The starting design is an 80-residue minibinder that lays its first strand alongside a strand of its target, the bacterial NADPH-dependent 7-cyano-7-deazaguanine reductase.

Target: MPTSASDLKNLTKLGSKAAPSRTLEVFPNHAPGKLTVKLECTEFTCRCPLTGQPDYAVIDIYYVPDKFVVESKSLKLYLETFRDSGIFHEHLAVDIAGDFARFVKPLSVDVVVKFNVRGGIAIAAEYHWERAARKK

Starting design: GSRAKAREILARLREADRRARQLAGDGRPVVIYVELKGRRMRFEIPDNPDLSEERRKAVYRYHREMIRLVEELMRELAAQ

The predicted pose of the binder on its target:
Amino acid sequence: MPTSASDLKNLTKLGSKAAPSRTLEVFPNHAPGKLTVKLECTEFTCRCPLTGQPDYAVIDIYYVPDKFVVESKSLKLYLETFRDSGIFHEHLAVDIAGDFARFVKPLSVDVVVKFNVRGGIAIAAEYHWERAARKK
Amino acid sequence: GSRAKAREILARLREADRRARQLAGDGRPVVIYVELKGRRMRFEIPDNPDLSEERRKAVYRYHREMIRLVEELMRELAAQ
């Protein structure tokens, strides 16, 4: 969440009609201590890569920020890029975690993708990423 | 009987896992949870984001087979 005018100048998606893109915009983490951020994305949709049919999920993202916090409209637009993509749902968690690692650079991120119940079966995929320990 | 069928499903799961690991190498696994009628099963599937698209697609076919086999197993056990 932006907290100053200087935080806003590096954001290209906020306050405009921006097209979805596979990037995540960030602003500085001004929190005085360690925190865990939960992002709950309840309206996710994509396509089955084998059938082309729409699929639906709830995505929970838990991360421990380091220097940056993800900007929420950027995240919404990022997630919309999957709407017409044929990505395997089981690997969606991996791809999102990798993009968080690359753009948000957290200390850690956990992504849980909960697919809609089909035939009485509920499936969730979970992937954990954390920054490698530094030498020394 | 149904125990024999469950053993067959488990053997096919182990083989699919072995094949997927051969393709995925040292990648980090994805944890999958499957729930049916209050019963929850947890298993890992091999993945490696550094693989070529063709190799990832091959791994994904085994992932799909593994998930289908777990669904079949859970339905088999729930029928007991």

Binder Val31, Tyr33 and Glu35 form backbone hydrogen bonds with target Glu126, Ala124 and Ala122, while the binder's second helix rests against target Phe88, Glu90, His91 and Ile121. All structures and binding outcomes here are computed predictions, not measurements. Each round edits the baseline, the best binder so far.

Problem: Is changing Asp47 to Val worth it?

Solution: Probably, yes; a gain in binding is predicted. In this binder loop, aspartate only grazes target Val94, whereas valine sits against both Val94 and Tyr127. A nonpolar side chain likely suits that hydrophobic patch. The edit joins the baseline.

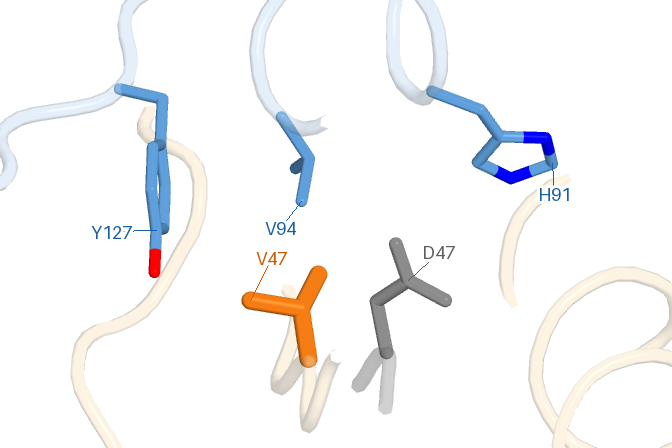
Asp47 to Val, with the old side chain gray, the new one orange, and target His91, Val94 and Tyr127 blue. The close-ups each come from a single predicted structure, whose polar contacts are dashed; the discussion ignores those that don't recur across predictions.

Problem: Would skipping the combination of Val47 to Asp, Glu53 to Asp and Lys57 to Ala mean missing a better binder?

Solution: No, drop it; predicted binding declines. Position 47 loses target Tyr127, and binder Val30 loses target Ala125. Helix positions 53 and 57 have no lasting contacts before or after, so the reversal at 47 is the likeliest cause.

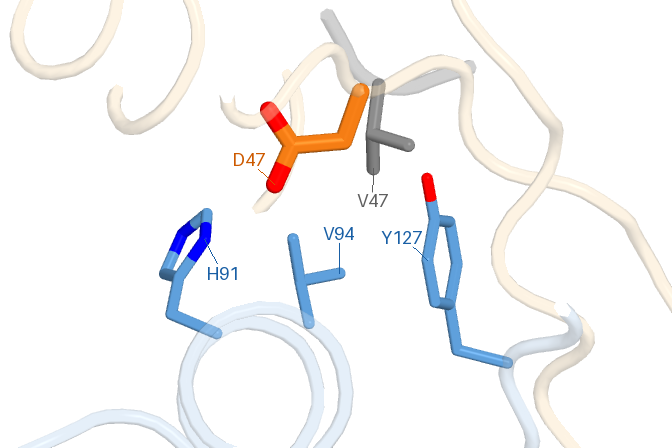
Val47 to Asp, beside target His91, Val94 and Tyr127.

Problem: Does Val31 to Thr at least match the baseline?

Solution: Yes, it is predicted to surpass it, and is carried forward. This strand position keeps its backbone bond to target Glu126, and binder Pro49 gains contact with target Val94. Threonine suits strands much as valine does, but its own contacts do not explain the gain.

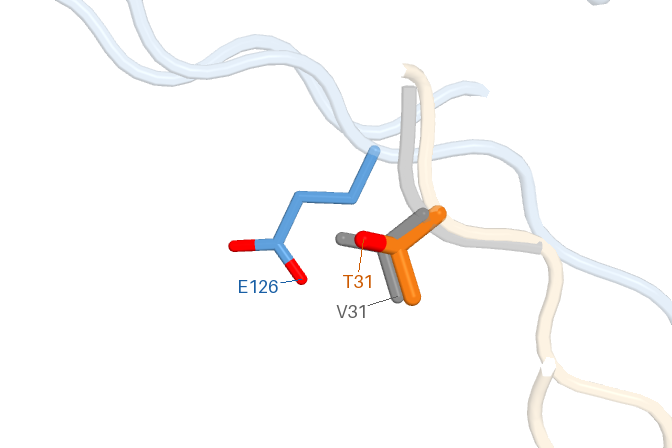
Val31 to Thr, beside target Glu126.

Problem: What happens with Val30 to Pro, Lys37 to Met, Val47 to Asp and Ile67 to Pro?

Solution: Predicted binding gets far weaker, and no reliable complex emerges. Baseline Val30 and Val47 cover target Tyr127 and Val94, and proline at 67 could disrupt the second helix, but the blame cannot be divided.

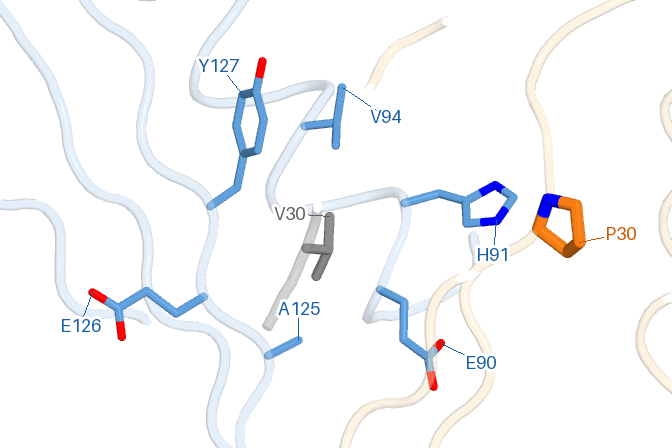
Val30 to Pro, laid onto the earlier pose near target Ala125 and Tyr127.

Problem: Are Leu36 to Met, Val47 to Arg and Arg56 to Pro worth making together?

Solution: Probably not; binding is predicted to fall sharply. Proline in the second helix gives up arginine's hydrogen bond to target His91 and salt bridge to Asp95. Binder Met36 loses target Gly120, and binder Arg47 brings a charge against target Val94. Any of these could hurt.

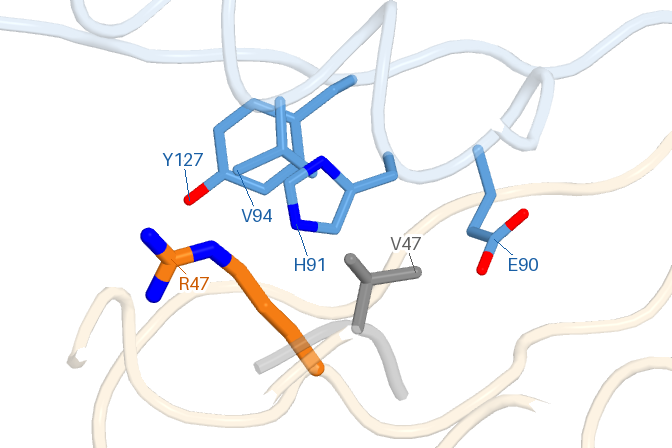
Val47 to Arg, beside target Glu90, His91, Val94 and Tyr127.

Problem: Would we miss an improvement by dropping the variant with Glu35 to Ala, Val47 to Asp, Ile67 to Pro and Leu69 to Pro?

Solution: No; predicted binding is far worse, and the binder cannot be placed with confidence. Proline lacks the backbone hydrogen a helix needs, so the second helix may buckle, while aspartate removes a nonpolar partner for target Val94.

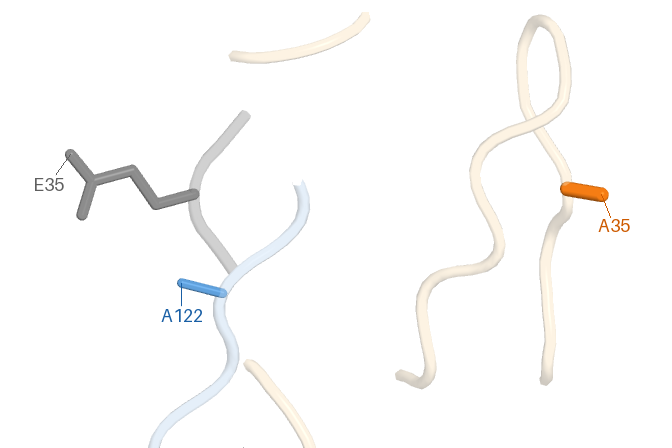
Glu35 to Ala, laid onto the earlier pose near target Ala122.

Problem: Do Val34 to Pro, Glu35 to Asp and Arg56 to Met together clear the baseline's bar?

Solution: No, the prediction falls far short, with no dependable pose. Proline may distort the strand next to its pairing with target Ala122, and methionine cannot replace the salt bridge to target Asp95.

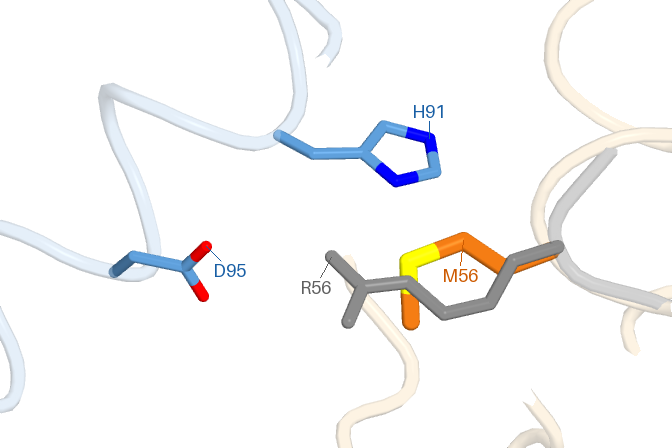
Arg56 to Met, laid onto the earlier pose near target His91 and Asp95.

Problem: What does Val30 to Pro do alone?

Solution: It greatly weakens predicted binding, leaving the pose uncertain. Valine, just before the binder's strand, touches target Ala125 and Tyr127. Proline's rigid backbone may fit poorly in this particular baseline.

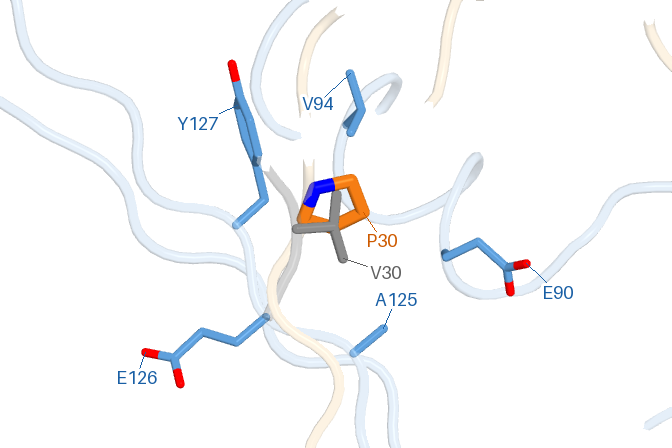
Val30 to Pro, near target Val94, Ala125 and Tyr127.

Problem: Is it worthwhile to combine Arg19 to Gln, Thr31 to Asp, Ile32 to Tyr and Tyr60 to Arg?

Solution: Probably not; a large loss is predicted. Binder Tyr32 adds target Ile123, and binder Arg60 bonds to target His91 and Asp95. Yet binder Tyr33, Ile45 and Pro49 lose interactions with target Glu126, Glu90 and Val94, respectively. New contacts can come at a cost elsewhere.

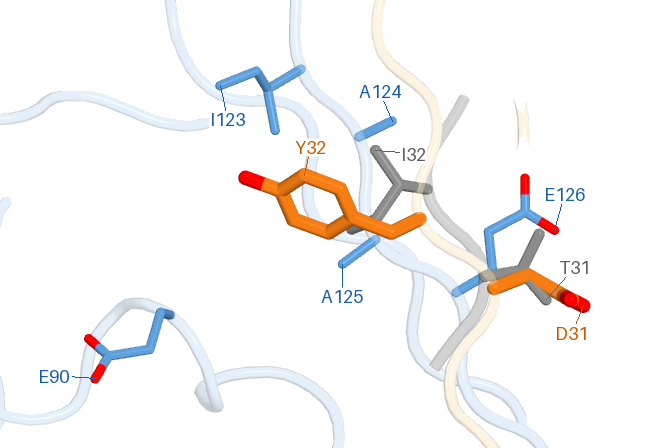
Ile32 to Tyr and Thr31 to Asp, along target Ile123 through Glu126.

Problem: If we leave out Glu35 to Asn, do we lose a better binder?

Solution: No, predicted binding is about the same, so the baseline stands. The bond to target Ala122 uses the backbone, which either residue supplies. Elsewhere, packing gains may offset losses that include binder Arg56's salt bridge.

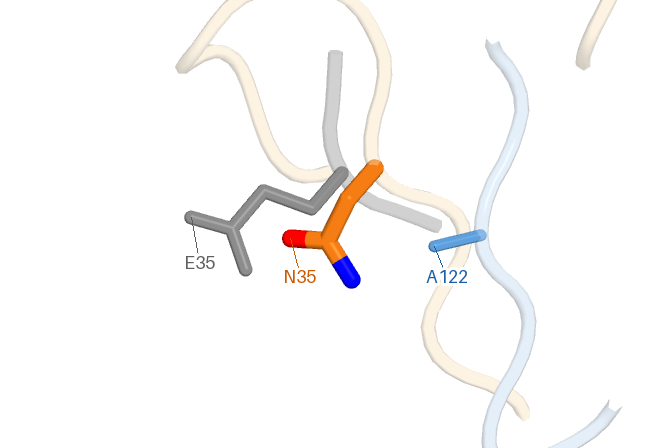
Glu35 to Asn, beside target Ala122.

Problem: Is a variant with Val30 to Pro, Pro46 to Leu, Lys57 to Glu and Glu71 to Ile as good as the baseline?

Solution: Yes, it is predicted to be better, and all the edits carry forward. Binder Pro30 trades target Ala125 for Val94, keeping Tyr127. Binder Ile71 offers target Ile121 a nonpolar partner, Glu57 keeps target Phe88, and Leu46 makes no stable contact. Since Pro30 hurt alone, its companions apparently compensate, perhaps because removing Pro46 frees a binder loop.

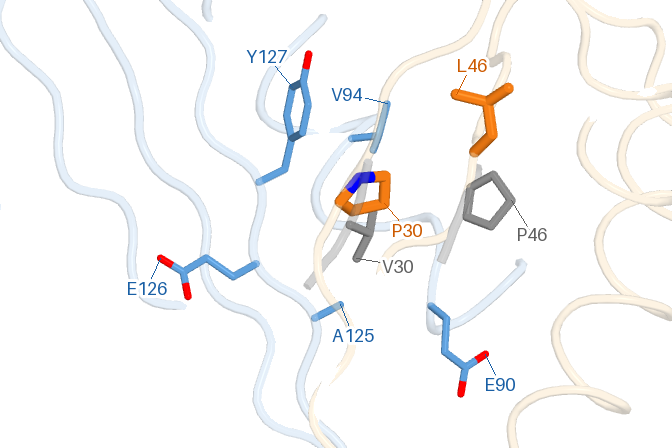
Val30 to Pro and Pro46 to Leu, with target Val94, Ala125 and Tyr127.

Problem: How does binding respond to Ala6 to Ile, Ala58 to Glu and Tyr60 to Ser?

Solution: It is predicted to improve, giving a new baseline. Serine keeps tyrosine's contact with target Phe88 and a hydrogen bond to Glu90. Its smaller size may make room for binder Arg64, now against target Pro49 and Glu90, and binder Arg68, now against target Leu50. Positions 6 and 58 stay off the target but could help indirectly.

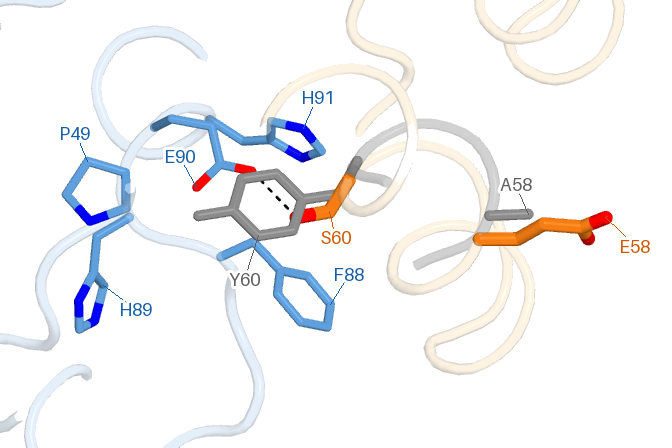
Tyr60 to Ser and Ala58 to Glu, with target Pro49, Phe88, Glu90 and His91.

Problem: Would Glu35 to Asn, Arg64 to Lys and Ile71 to Arg pay off?

Solution: Probably not; predicted binding drops steeply, with no trustworthy pose. Lysine may not reproduce arginine's salt bridge to target Glu90, and arginine at 71 brings charge to target Leu50 and Ile121. Asn35, tolerated earlier, is less suspect.

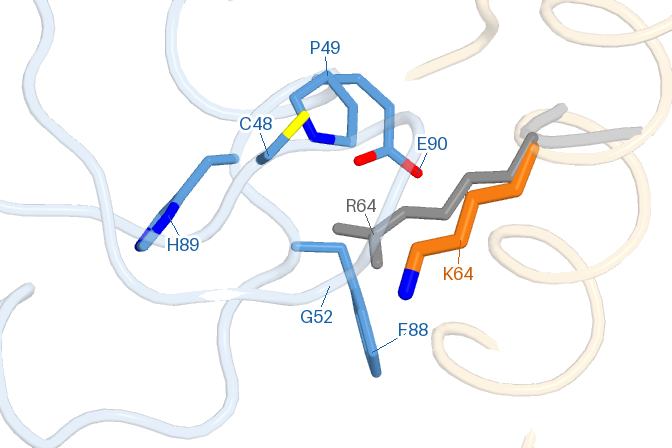
Arg64 to Lys, laid onto the earlier pose near target Pro49, Phe88 and Glu90.

Problem: Would discarding Val59 to Met cost us a better binder?

Solution: No; predicted binding declines greatly. This helix position loses its faint touch on target His91, and binder Arg68 leaves target Leu50. Such modest changes hardly explain so large a loss.

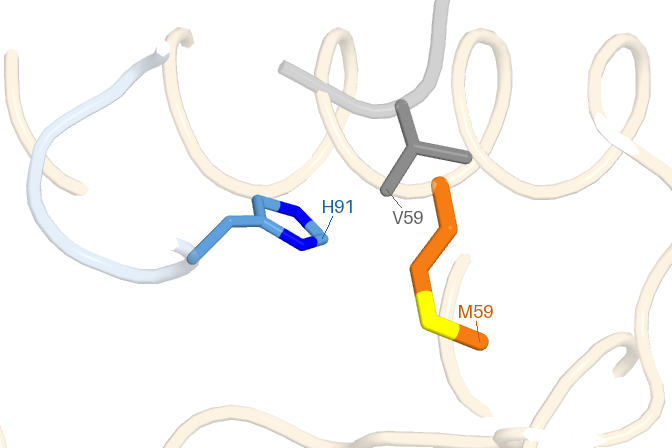
Val59 to Met, near target His91.

Problem: Does changing binder Pro49 to Ala keep us level with the baseline?

Solution: No, it is predicted to fall far below. Proline rests on target Val94, and alanine loses that contact. The ring may also hold this binder loop in shape.

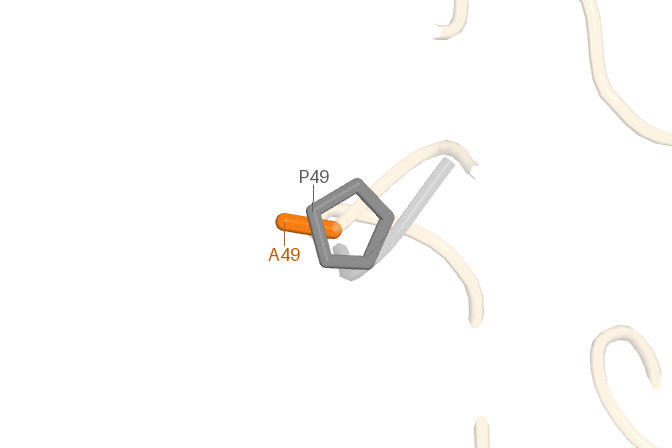
Binder Pro49 to Ala, with the old binder laid onto the new pose and no target residue near enough to draw.

Problem: What happens if we go with Arg68 to Lys?

Solution: Predicted binding is roughly unchanged, and the baseline keeps arginine. Both side chains reach from the helix to target Leu50, suggesting that either long carbon stem will serve.

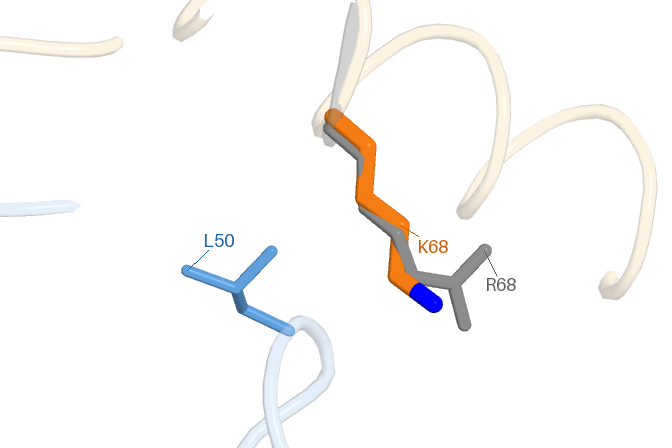
Arg68 to Lys, beside target Leu50.

Problem: Is the set of Ile32 to Leu, Glu35 to Asp, Arg56 to Ser and Arg64 to Thr worth adopting?

Solution: Probably not; much weaker binding is expected. The salt bridges to target Asp95 and Glu90 vanish, as do strand contacts with target Ala125 and Ala122. Perhaps for lack of these anchors, the binder settles differently, against target Lys76 and Leu8.

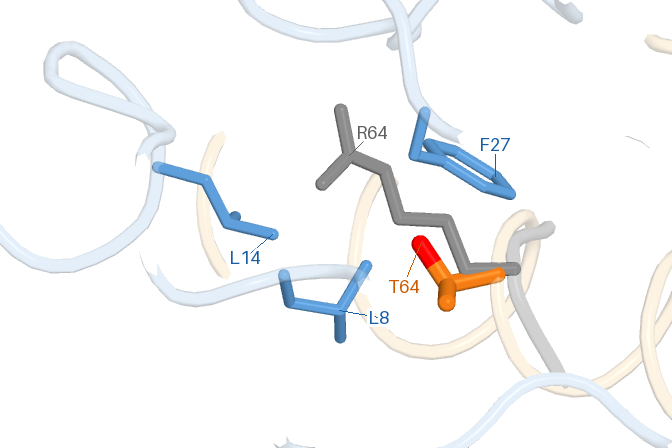
Arg64 to Thr, with the old binder laid onto the new pose near target Leu8, Leu14 and Phe27.

Problem: Would passing over Val47 to Glu mean overlooking a gain?

Solution: No; predicted binding is far weaker, and no convincing complex forms. Valine lies against target His91 and Val94. Like aspartate, glutamate probably pays a price for burying its charge there.

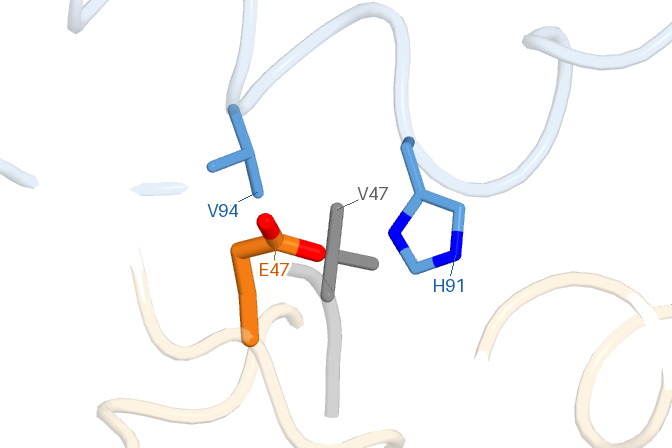
Val47 to Glu, beside target His91 and Val94.

Problem: Does Glu53 to Met measure up to the baseline?

Solution: Yes, it is predicted to match it, though it is not carried forward. Methionine firms up a marginal helix contact with target Phe88, but binder Arg68 loses target Leu50, possibly cancelling the benefit.

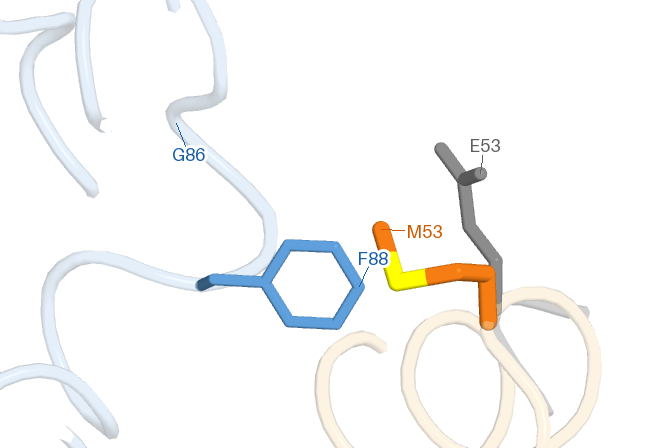
Glu53 to Met, beside target Gly86 and Phe88.

The best design comes from round twelve and is predicted to bind far better than the start, with a confidently modelled interface. It carries Ile6, Pro30, Thr31, Leu46, Val47, Glu57, Glu58, Ser60 and Ile71.

Final design: GSRAKIREILARLREADRRARQLAGDGRPPTIYVELKGRRMRFEILVNPDLSEERREEVSRYHREMIRLVIELMRELAAQ

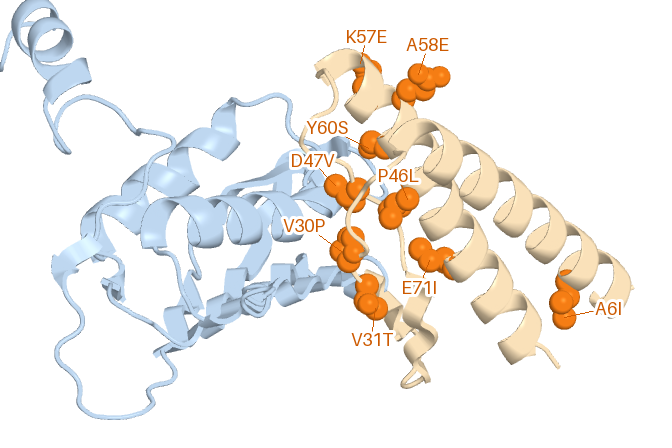
The final complex, with the target pale blue, the binder pale orange, and side chains that differ from the start as orange spheres.

The predictions favor a binder strand whose backbone at 31, 33 and 35 pairs with target Glu126, Ala124 and Ala122. Beside it, they favor nonpolar loop residues over target Val94, especially binder Val47 and Pro49; Pro30 fits only alongside other edits. On the second helix, the favored arrangement has Arg56 and Arg64 bridging to target Asp95 and Glu90, a small polar Ser60 by target Phe88 and Glu90, a long side chain at 68 on target Leu50, and nonpolar Ile71 against target Leu50 and Ile121. They disfavor charge at 47, alanine at 49, methionine at 59, and combinations that replace the bridging arginines or put proline within the pairing strand or second helix.